# A nanobody against a Drosophila acylphosphatase-like domain

The surface this nanobody covers, on a Drosophila acylphosphatase-like domain-containing protein, is mostly one long loop, flanked by part of a helix and a stretch of strand. It offers a mix of charges, hydrophobic side chains and exposed backbone. Every structure and effect described here comes from computation rather than measurement.

Target sequence: MSLRYELSEPIAVYRVSYKLFLPDVKALMPRAAQKANELNVRGYMTYTQCGYAVSGELEGTQEKLEQMMSWLQQETPKGSELPQFGQYQLQLKPGYDDFFCC

Starting nanobody: QVQLVESGGGLVQAGGSLRLSCAASGYTSSISTMGWYRQAPGKERELVAGINLNVGLTYYADSVKGRFTISRDNAKNTVYLQMNSLKPEDTAVYYCAAPDQFDFDRRYWGQGTQVTVSS

Co-folded model of the target and the binder:
């Protein structure tokens, strides 16, 4: 059985760092882990020293990262500091196998 | 280091429109998010709108949603804030800002441009 197939590039995996500002970082972490798992986004989220911000890295396809970043932005309260997302950094291979909170 | 220069402020009647520009120069590869803050006399500076330069994801404060539009021209390293249906309470100095993507605690600021909306 011969098939026609199209050789394509592997789906690119990107990494993005972020920092978000919100009054209740404790409530966000379990919801973010669940959302990351739903989207197959890997990486981590950690508290900053002030307890009013979280930071970390997100890793996944560009489409899934856009969905995750949009969700994270919607979870930040209006009037806080601008959500900060770094540039996409193309990865030669995935660096994370899970999304974890610490 | 990055320099941000705002332009486009001025005096306008209520209901009118203005378009602010923020041109970035210098080491612009160090910024990936830009936004607009405003500060009226005697009030705290507040975030108005923001945009991620990579994906175009935008943010708006509730007070300007539907009236203001942020956009970008990456080839010119410039973001724009289109302000429609202006109200006297929009009167403020508008500042462009961009966090450094390698040091999120560092932020670059423009010098500000005055917007005055008369009734």
């Amino acid at each position: 059985m011969s098939l026609r197939y199209e050789l394509s590039e592997p789906i690119a995996v990107y990494r993005v760092s972020y920092k978000l500002f919100l009054p209740d970082v404790k409530a966000l972490m379990p919801r973010a882990a669940q959302k990351a798992n739903e989207l197959n986004v890997r990486g981590y989220m950690t508290y900053t020293q002030c307890g009013y911000a979280v930071s970390g890295e997100l890793e996944g396809t560009q489409e899934k990262l856009e969905q995750m970043m949009s969700w994270l932005q919607q979870e930040t309260p209006k009037g806080s500091e601008l959500p900060q997302f770094g540039q996409y950094q193309l990865q030669l291979k995935p660096g994370y196998d899970d999304f974890f909170c610490c | 280091q990055v320099q941000l220069v705002e332009s486009g402020g001025g005096l306008v009647q209520a209901g009118g429109s203005l378009r602010l520009s923020c041109a970035a120069s210098g080491y612009t590869s160090s910024i990936s998010t830009m936004g607009w803050y405003r500060q009226a006399p005697g009030k705290e500076r507040e975030l108005v709108a923001g945009i991620n330069l990579n994906v175009g994801l935008t943010y708006y404060a509730d007070s300007v949603k539907g009236r203001f539009t942020i956009s970008r021209d990456n080839a010119k390293n410039t973001v724009y804030l289109q302000m429609n249906s202006l109200k006297p309470e929009d009167t403020a100095v508008y500042y462009c800002a961009a966090p450094d993507q390698f040091d999120f605690d560092r932020r670059y600021w423009g010098q500000g441009t005055q917007v005055t909306v008369s009734s």

Numbering is sequential along each chain, with no antibody scheme. On the target, the loop spans K78 to Y88, the helix presents M69, S70 and Q73, and the strand carries S17 to F21. Each variant is built on the baseline, meaning the best design so far, and compared with it.

## Around the target's long loop

The first swap is G35L, in CDR1, where the glycine only grazes the target's L82. Where G35L is made, predicted affinity falls sharply. The variant has no reliable pose, so I can only infer that leucine needs room this position lacks. G35 stays.

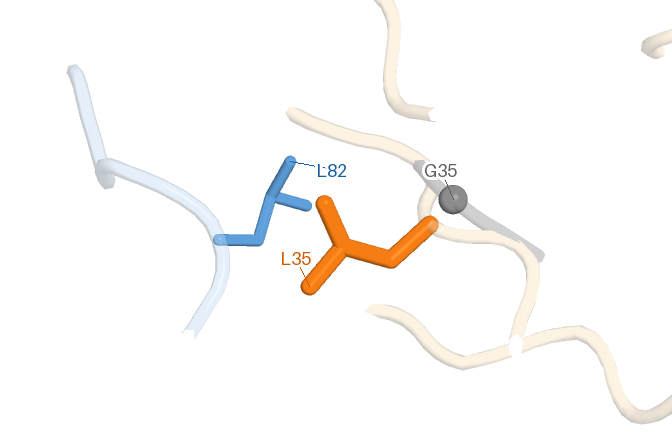
G35L near target L82, with the variant laid onto the earlier pose, the old side chain in gray, the new in orange and the target in blue. Throughout, dashed lines are the polar contacts of just the one model drawn; the discussion ignores those that don't recur across predictions.

In CDR2, N54D changes an asparagine that hydrogen bonds to the backbone of target G86 and lies against Q87 and Y88. The computed verdict is essentially unchanged binding. Aspartate retains only the Q87 contact, which suggests that the others contribute little in this pose. The baseline keeps N54.

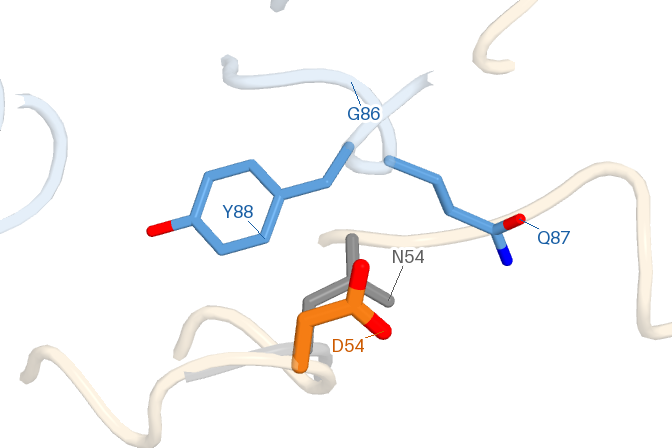
N54D beside target G86, Q87 and Y88.

T33S removes a methyl group from a CDR1 threonine resting on target L82. Predicted affinity decreases relative to the baseline, and the swap is dropped. No dependable pose emerges, but the branched side chain may supply packing or local rigidity that serine cannot.

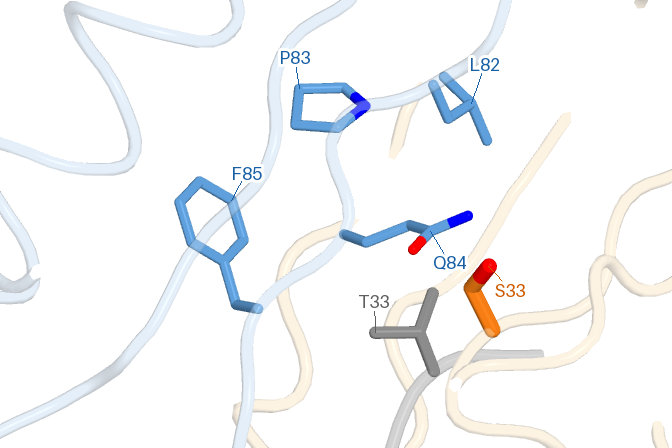
T33S with target L82, P83, Q84 and F85.

N52E puts a longer, charged side chain where a CDR2 asparagine just brushes target F85. The N52E form is predicted to perform on a par with the baseline. Glutamate reaches target M69 and F85, and the binder's Y37 gains a hydrogen bond to the backbone of target L82, but the binder's V55 loses touch with M69. Gains and losses may cancel, and N52 stays.

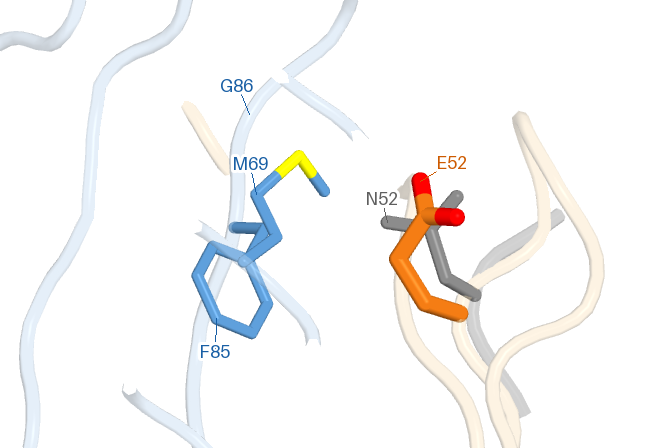
N52E among target M69, F85 and G86.

## The helix, the strand and the loop's near end

V55T+D105Q alters two sites: V55 in CDR2 sits against target E66, M69 and Y88, while D105 in CDR3 forms a salt bridge with target K19. In this model, the pair appears to leave the binder far worse at binding, and it is discarded. There is no trustworthy pose. A hydroxyl in a largely hydrophobic contact could be costly, as could the lost charge, and this variant cannot separate them.

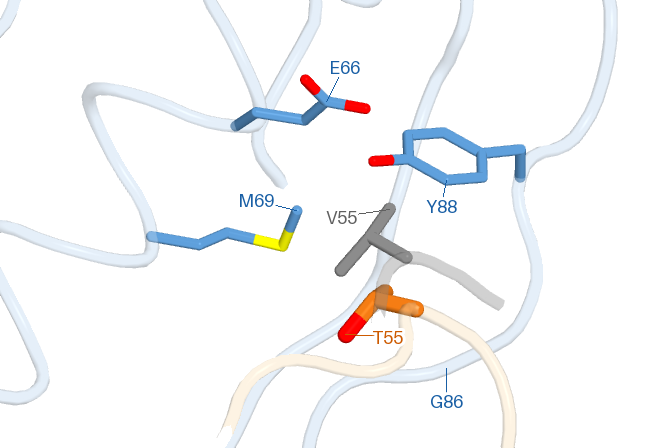
V55T with target E66, M69, G86 and Y88.

G50Y places an aromatic ring at a CDR2 glycine that has only marginal contact with target L82. With this swap, predicted affinity drops. The binder can no longer be placed with confidence, plausibly because the ring crowds the target's loop, and G50 stays.

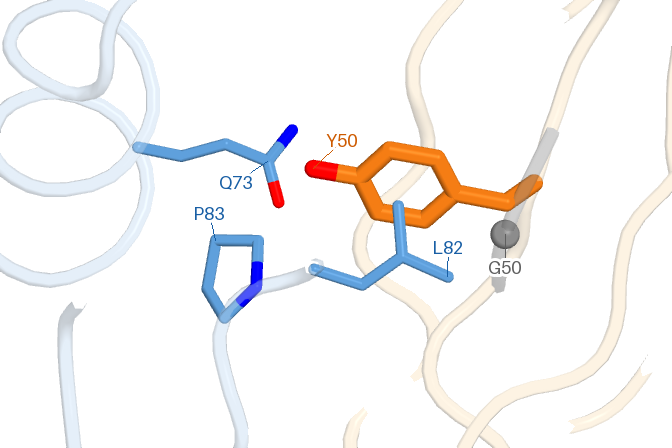
G50Y near target Q73, L82 and P83.

G35N+Y59K changes the CDR1 glycine near target L82 along with a CDR2 tyrosine that leans on target K78 and hydrogen bonds to the backbone of G79. The verdict is reduced binding in the prediction, and neither swap is kept. Without a reliable pose, I can suggest crowding at binder position 35 or repulsion between the new lysine and target K78, but cannot choose between them.

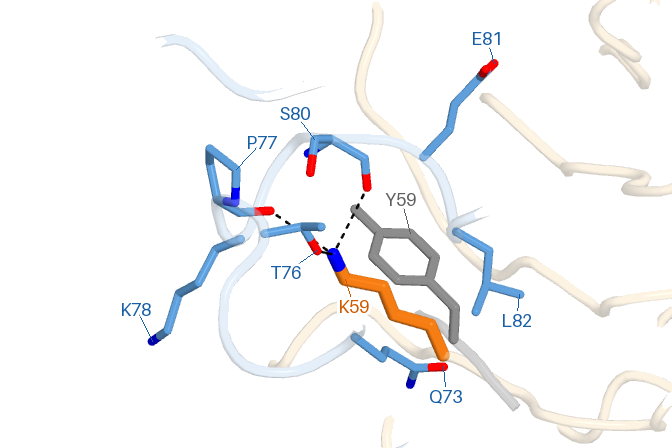
Y59K with target Q73, K78, E81, L82 and neighbouring residues.

## The loop's backbone and neighbouring side chains

S32N enlarges a CDR1 serine that hydrogen bonds to the backbone of target F85 and touches G86. Modelled affinity is maintained at about the baseline's level. Asparagine bonds to the backbone of both residues and meets target Q87, while the binder's L47 picks up target E81. These extra contacts bring no evident benefit, and S32 stays.

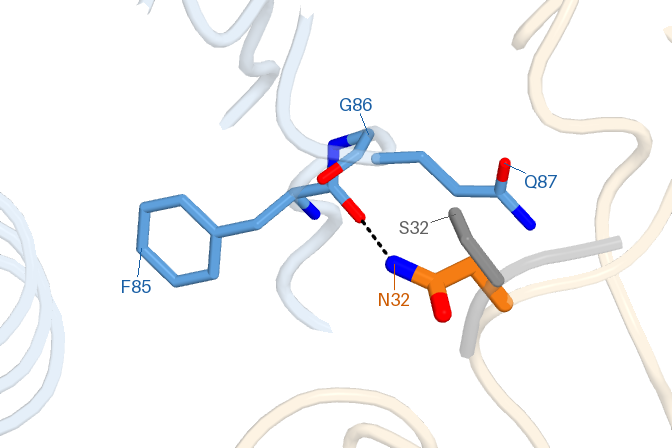
S32N alongside target F85, G86 and Q87.

S32R+V55L adds bulk both at that serine and at the valine facing target E66, M69 and Y88. This form is predicted to perform far worse than the baseline and is set aside. It finds no convincing pose. Either side chain could be too large for its site, so the blame cannot be assigned.

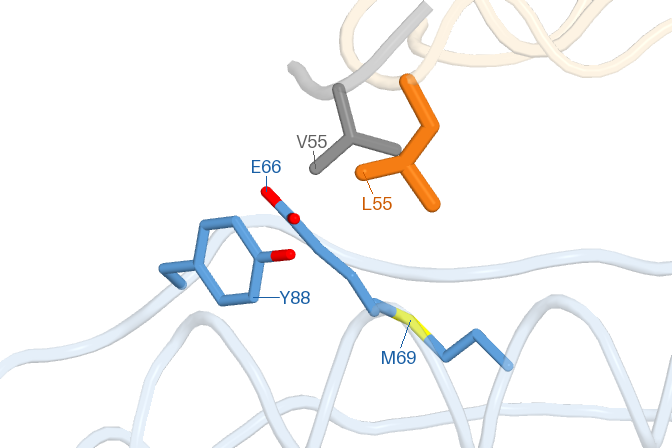
V55L with target E66, M69 and Y88.

R107K keeps the positive charge on a CDR3 residue that forms a salt bridge with target E81. In this model, R107K appears to leave the binder better at binding, and it becomes the baseline. Lysine preserves the bridge. Elsewhere, the binder's T33 and N52 gain hydrogen bonds to the backbone of target P83 and F85 respectively, and its V55 now reaches F85. My reading is that the smaller charged group lets the whole binder settle a little differently.

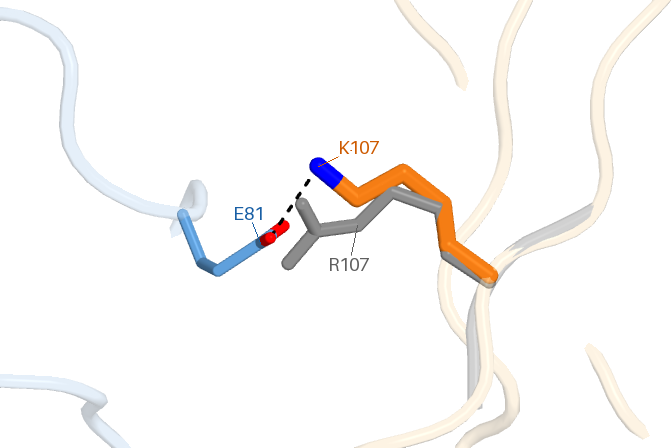
R107K and target E81, with the old binder laid onto the new pose.

## CDR3 and the two flanks of the site

L57F+P99V changes a CDR2 leucine lying across target M69, S70, Q73 and F85, and a CDR3 proline that only skims target E81 and Q84. Where both are made, predicted affinity declines, so the baseline stands. Phenylalanine keeps the leucine's partners, and valine meets Q84. The binder's T33 trades its bond to target P83 for one to Q84, its Y37 and L47 engage target E81, and its V55 leaves target F85. This mixed picture does not reveal which swap is responsible.

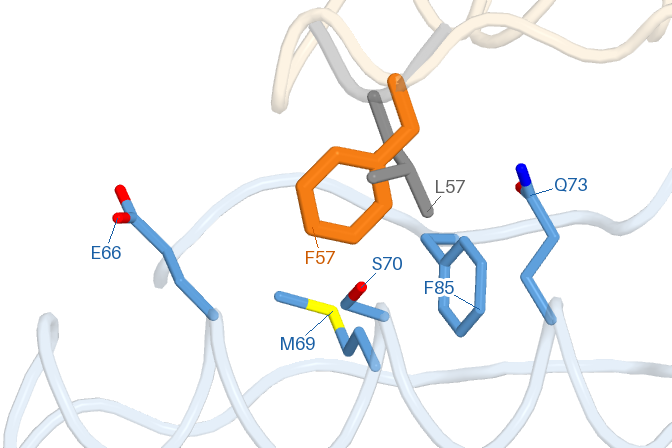
L57F with target E66, M69, S70, Q73 and F85.

M34I+F104W alters a CDR1 methionine that scarcely reaches target L82 and a CDR3 phenylalanine that, in the current baseline, rests on target F21 and A53. The computed verdict is improved binding, and both swaps carry forward. Isoleucine makes no consistent target contact, whereas tryptophan spreads over target K19, F21, T48, C50 and A53. The larger ring is a tempting explanation, but isoleucine could help by shaping CDR1, and neither is tested alone.

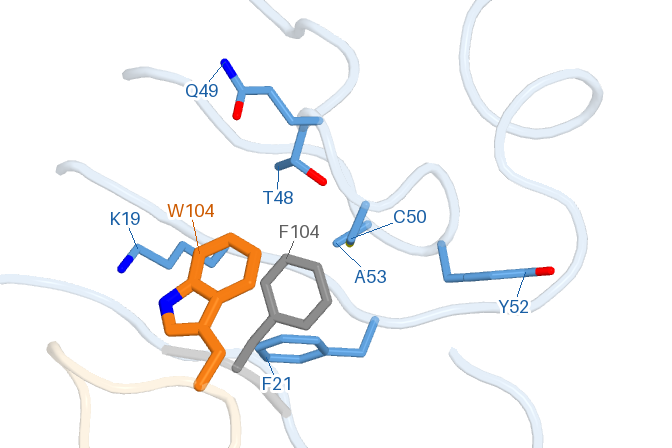
F104W with target K19, F21, T48, C50, A53 and neighbouring residues.

P99V now comes alone, replacing the proline at the fringe of target E81 and Q84. Predicted affinity increases over the baseline, and the swap is kept. Valine sits against Q84, and the binder's S32 and T33 both hydrogen bond to that glutamine, while its Y59 gains target Q73. In exchange, T33 gives up target L82 and P83, and the binder's N52 loses its packing against target F85. Replacing the rigid proline may let CDR1 and CDR3 close around Q84.

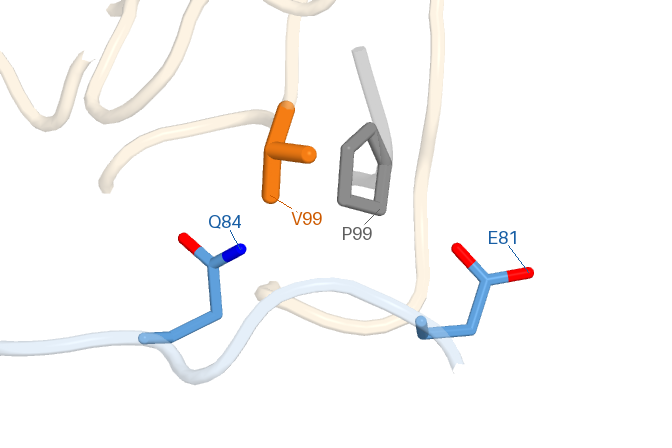
P99V beside target E81 and Q84.

## CDR2 between loop and helix

N54Y replaces an asparagine that now hydrogen bonds to the backbone of target F85 and touches G86 and Q87. The N54Y form is predicted to perform worse than the baseline, so N54 stays. Tyrosine keeps the packing but loses the bond, and the binder's W104 loses target G86. Since aspartate is tolerated on the starting design without a backbone bond, the ring's bulk may matter more than the missing bond.

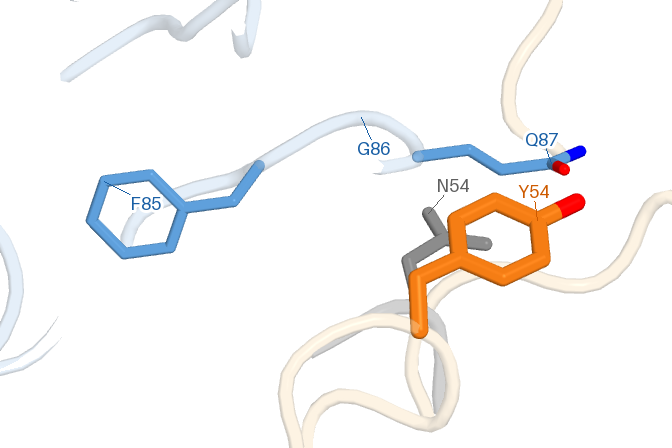
N54Y next to target F85, G86 and Q87.

V55T, by itself, changes the valine nestled among target M69, F85 and Y88. In this model, it appears to leave the binder far worse at binding, and it is rejected. Threonine holds only M69. Among other shifts, the binder's Y59 leaves target Q73 and its K65 approaches the like-charged target K78. Threonine is nearly valine's shape, so polarity is the likely problem. This swap could also account for the V55T+D105Q result, although the baselines differ.

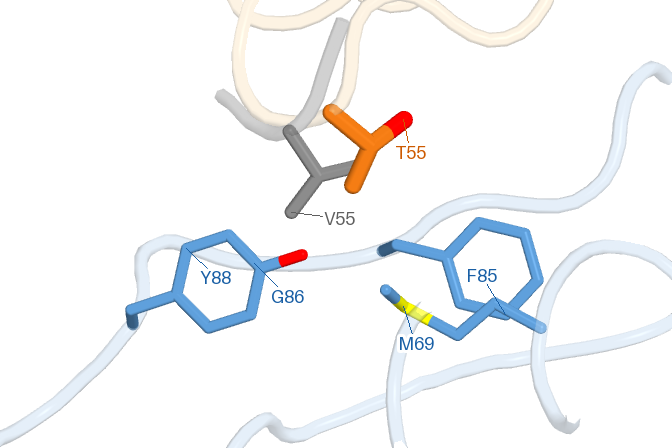
V55T among target M69, F85, G86 and Y88.

L57F, also alone, replaces the leucine spanning target M69, S70, Q73 and F85. With this swap, predicted affinity falls, and L57 stays. The ring gains target E66 but loses Q73, as does the binder's Y59, and new contacts with target K78, S80 and L82 evidently do not compensate. Leucine probably fits the helix better, which also makes L57F the likelier liability in L57F+P99V.

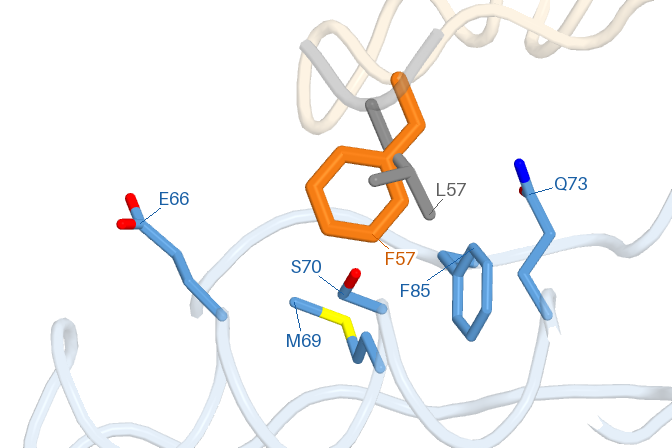
L57F against target E66, M69, S70, Q73 and F85.

## The interface as a whole

The best design is M34I+P99V+F104W+R107K. It is predicted to bind far better than the starting nanobody, and its interface is modelled with confidence.

Final sequence: QVQLVESGGGLVQAGGSLRLSCAASGYTSSISTIGWYRQAPGKERELVAGINLNVGLTYYADSVKGRFTISRDNAKNTVYLQMNSLKPEDTAVYYCAAVDQFDWDRKYWGQGTQVTVSS

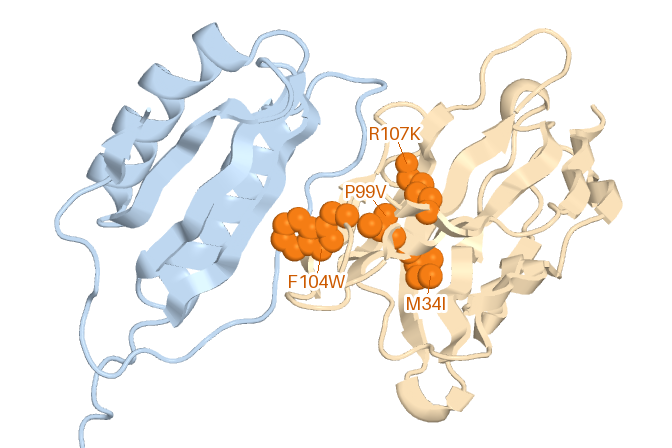
The final complex, with the target in pale blue, the binder in pale orange and the side chains that differ from the start as orange spheres.

Along the target's loop, the predictions favor compact polar side chains. The binder's S32 and T33 hydrogen bond to target Q84, with V99 packed alongside, and its N52 and N54 bond to the backbone of target F85. Positions 32, 52 and 54 each tolerate a modest polar substitute in the starting design. Between loop and helix, the preference is for aliphatic residues: V55 against target M69, F85 and Y88, and L57 across the helix.

At the strand, the favored design has a broad aromatic, W104, introduced together with I34. It finally lies over target S17 to K19 and Q84 to G86, though its partners vary between models. Three salt bridges complete the site, from the binder's D62, D105 and K107 to the target's K78, K19 and E81 respectively, with lysine preferred over arginine at 107.

The predictions argue against bulk at the binder's G35 and G50, aromatic rings at 54 and 57, trimming T33 to serine and, particularly, putting a hydroxyl into the hydrophobic contact at 55.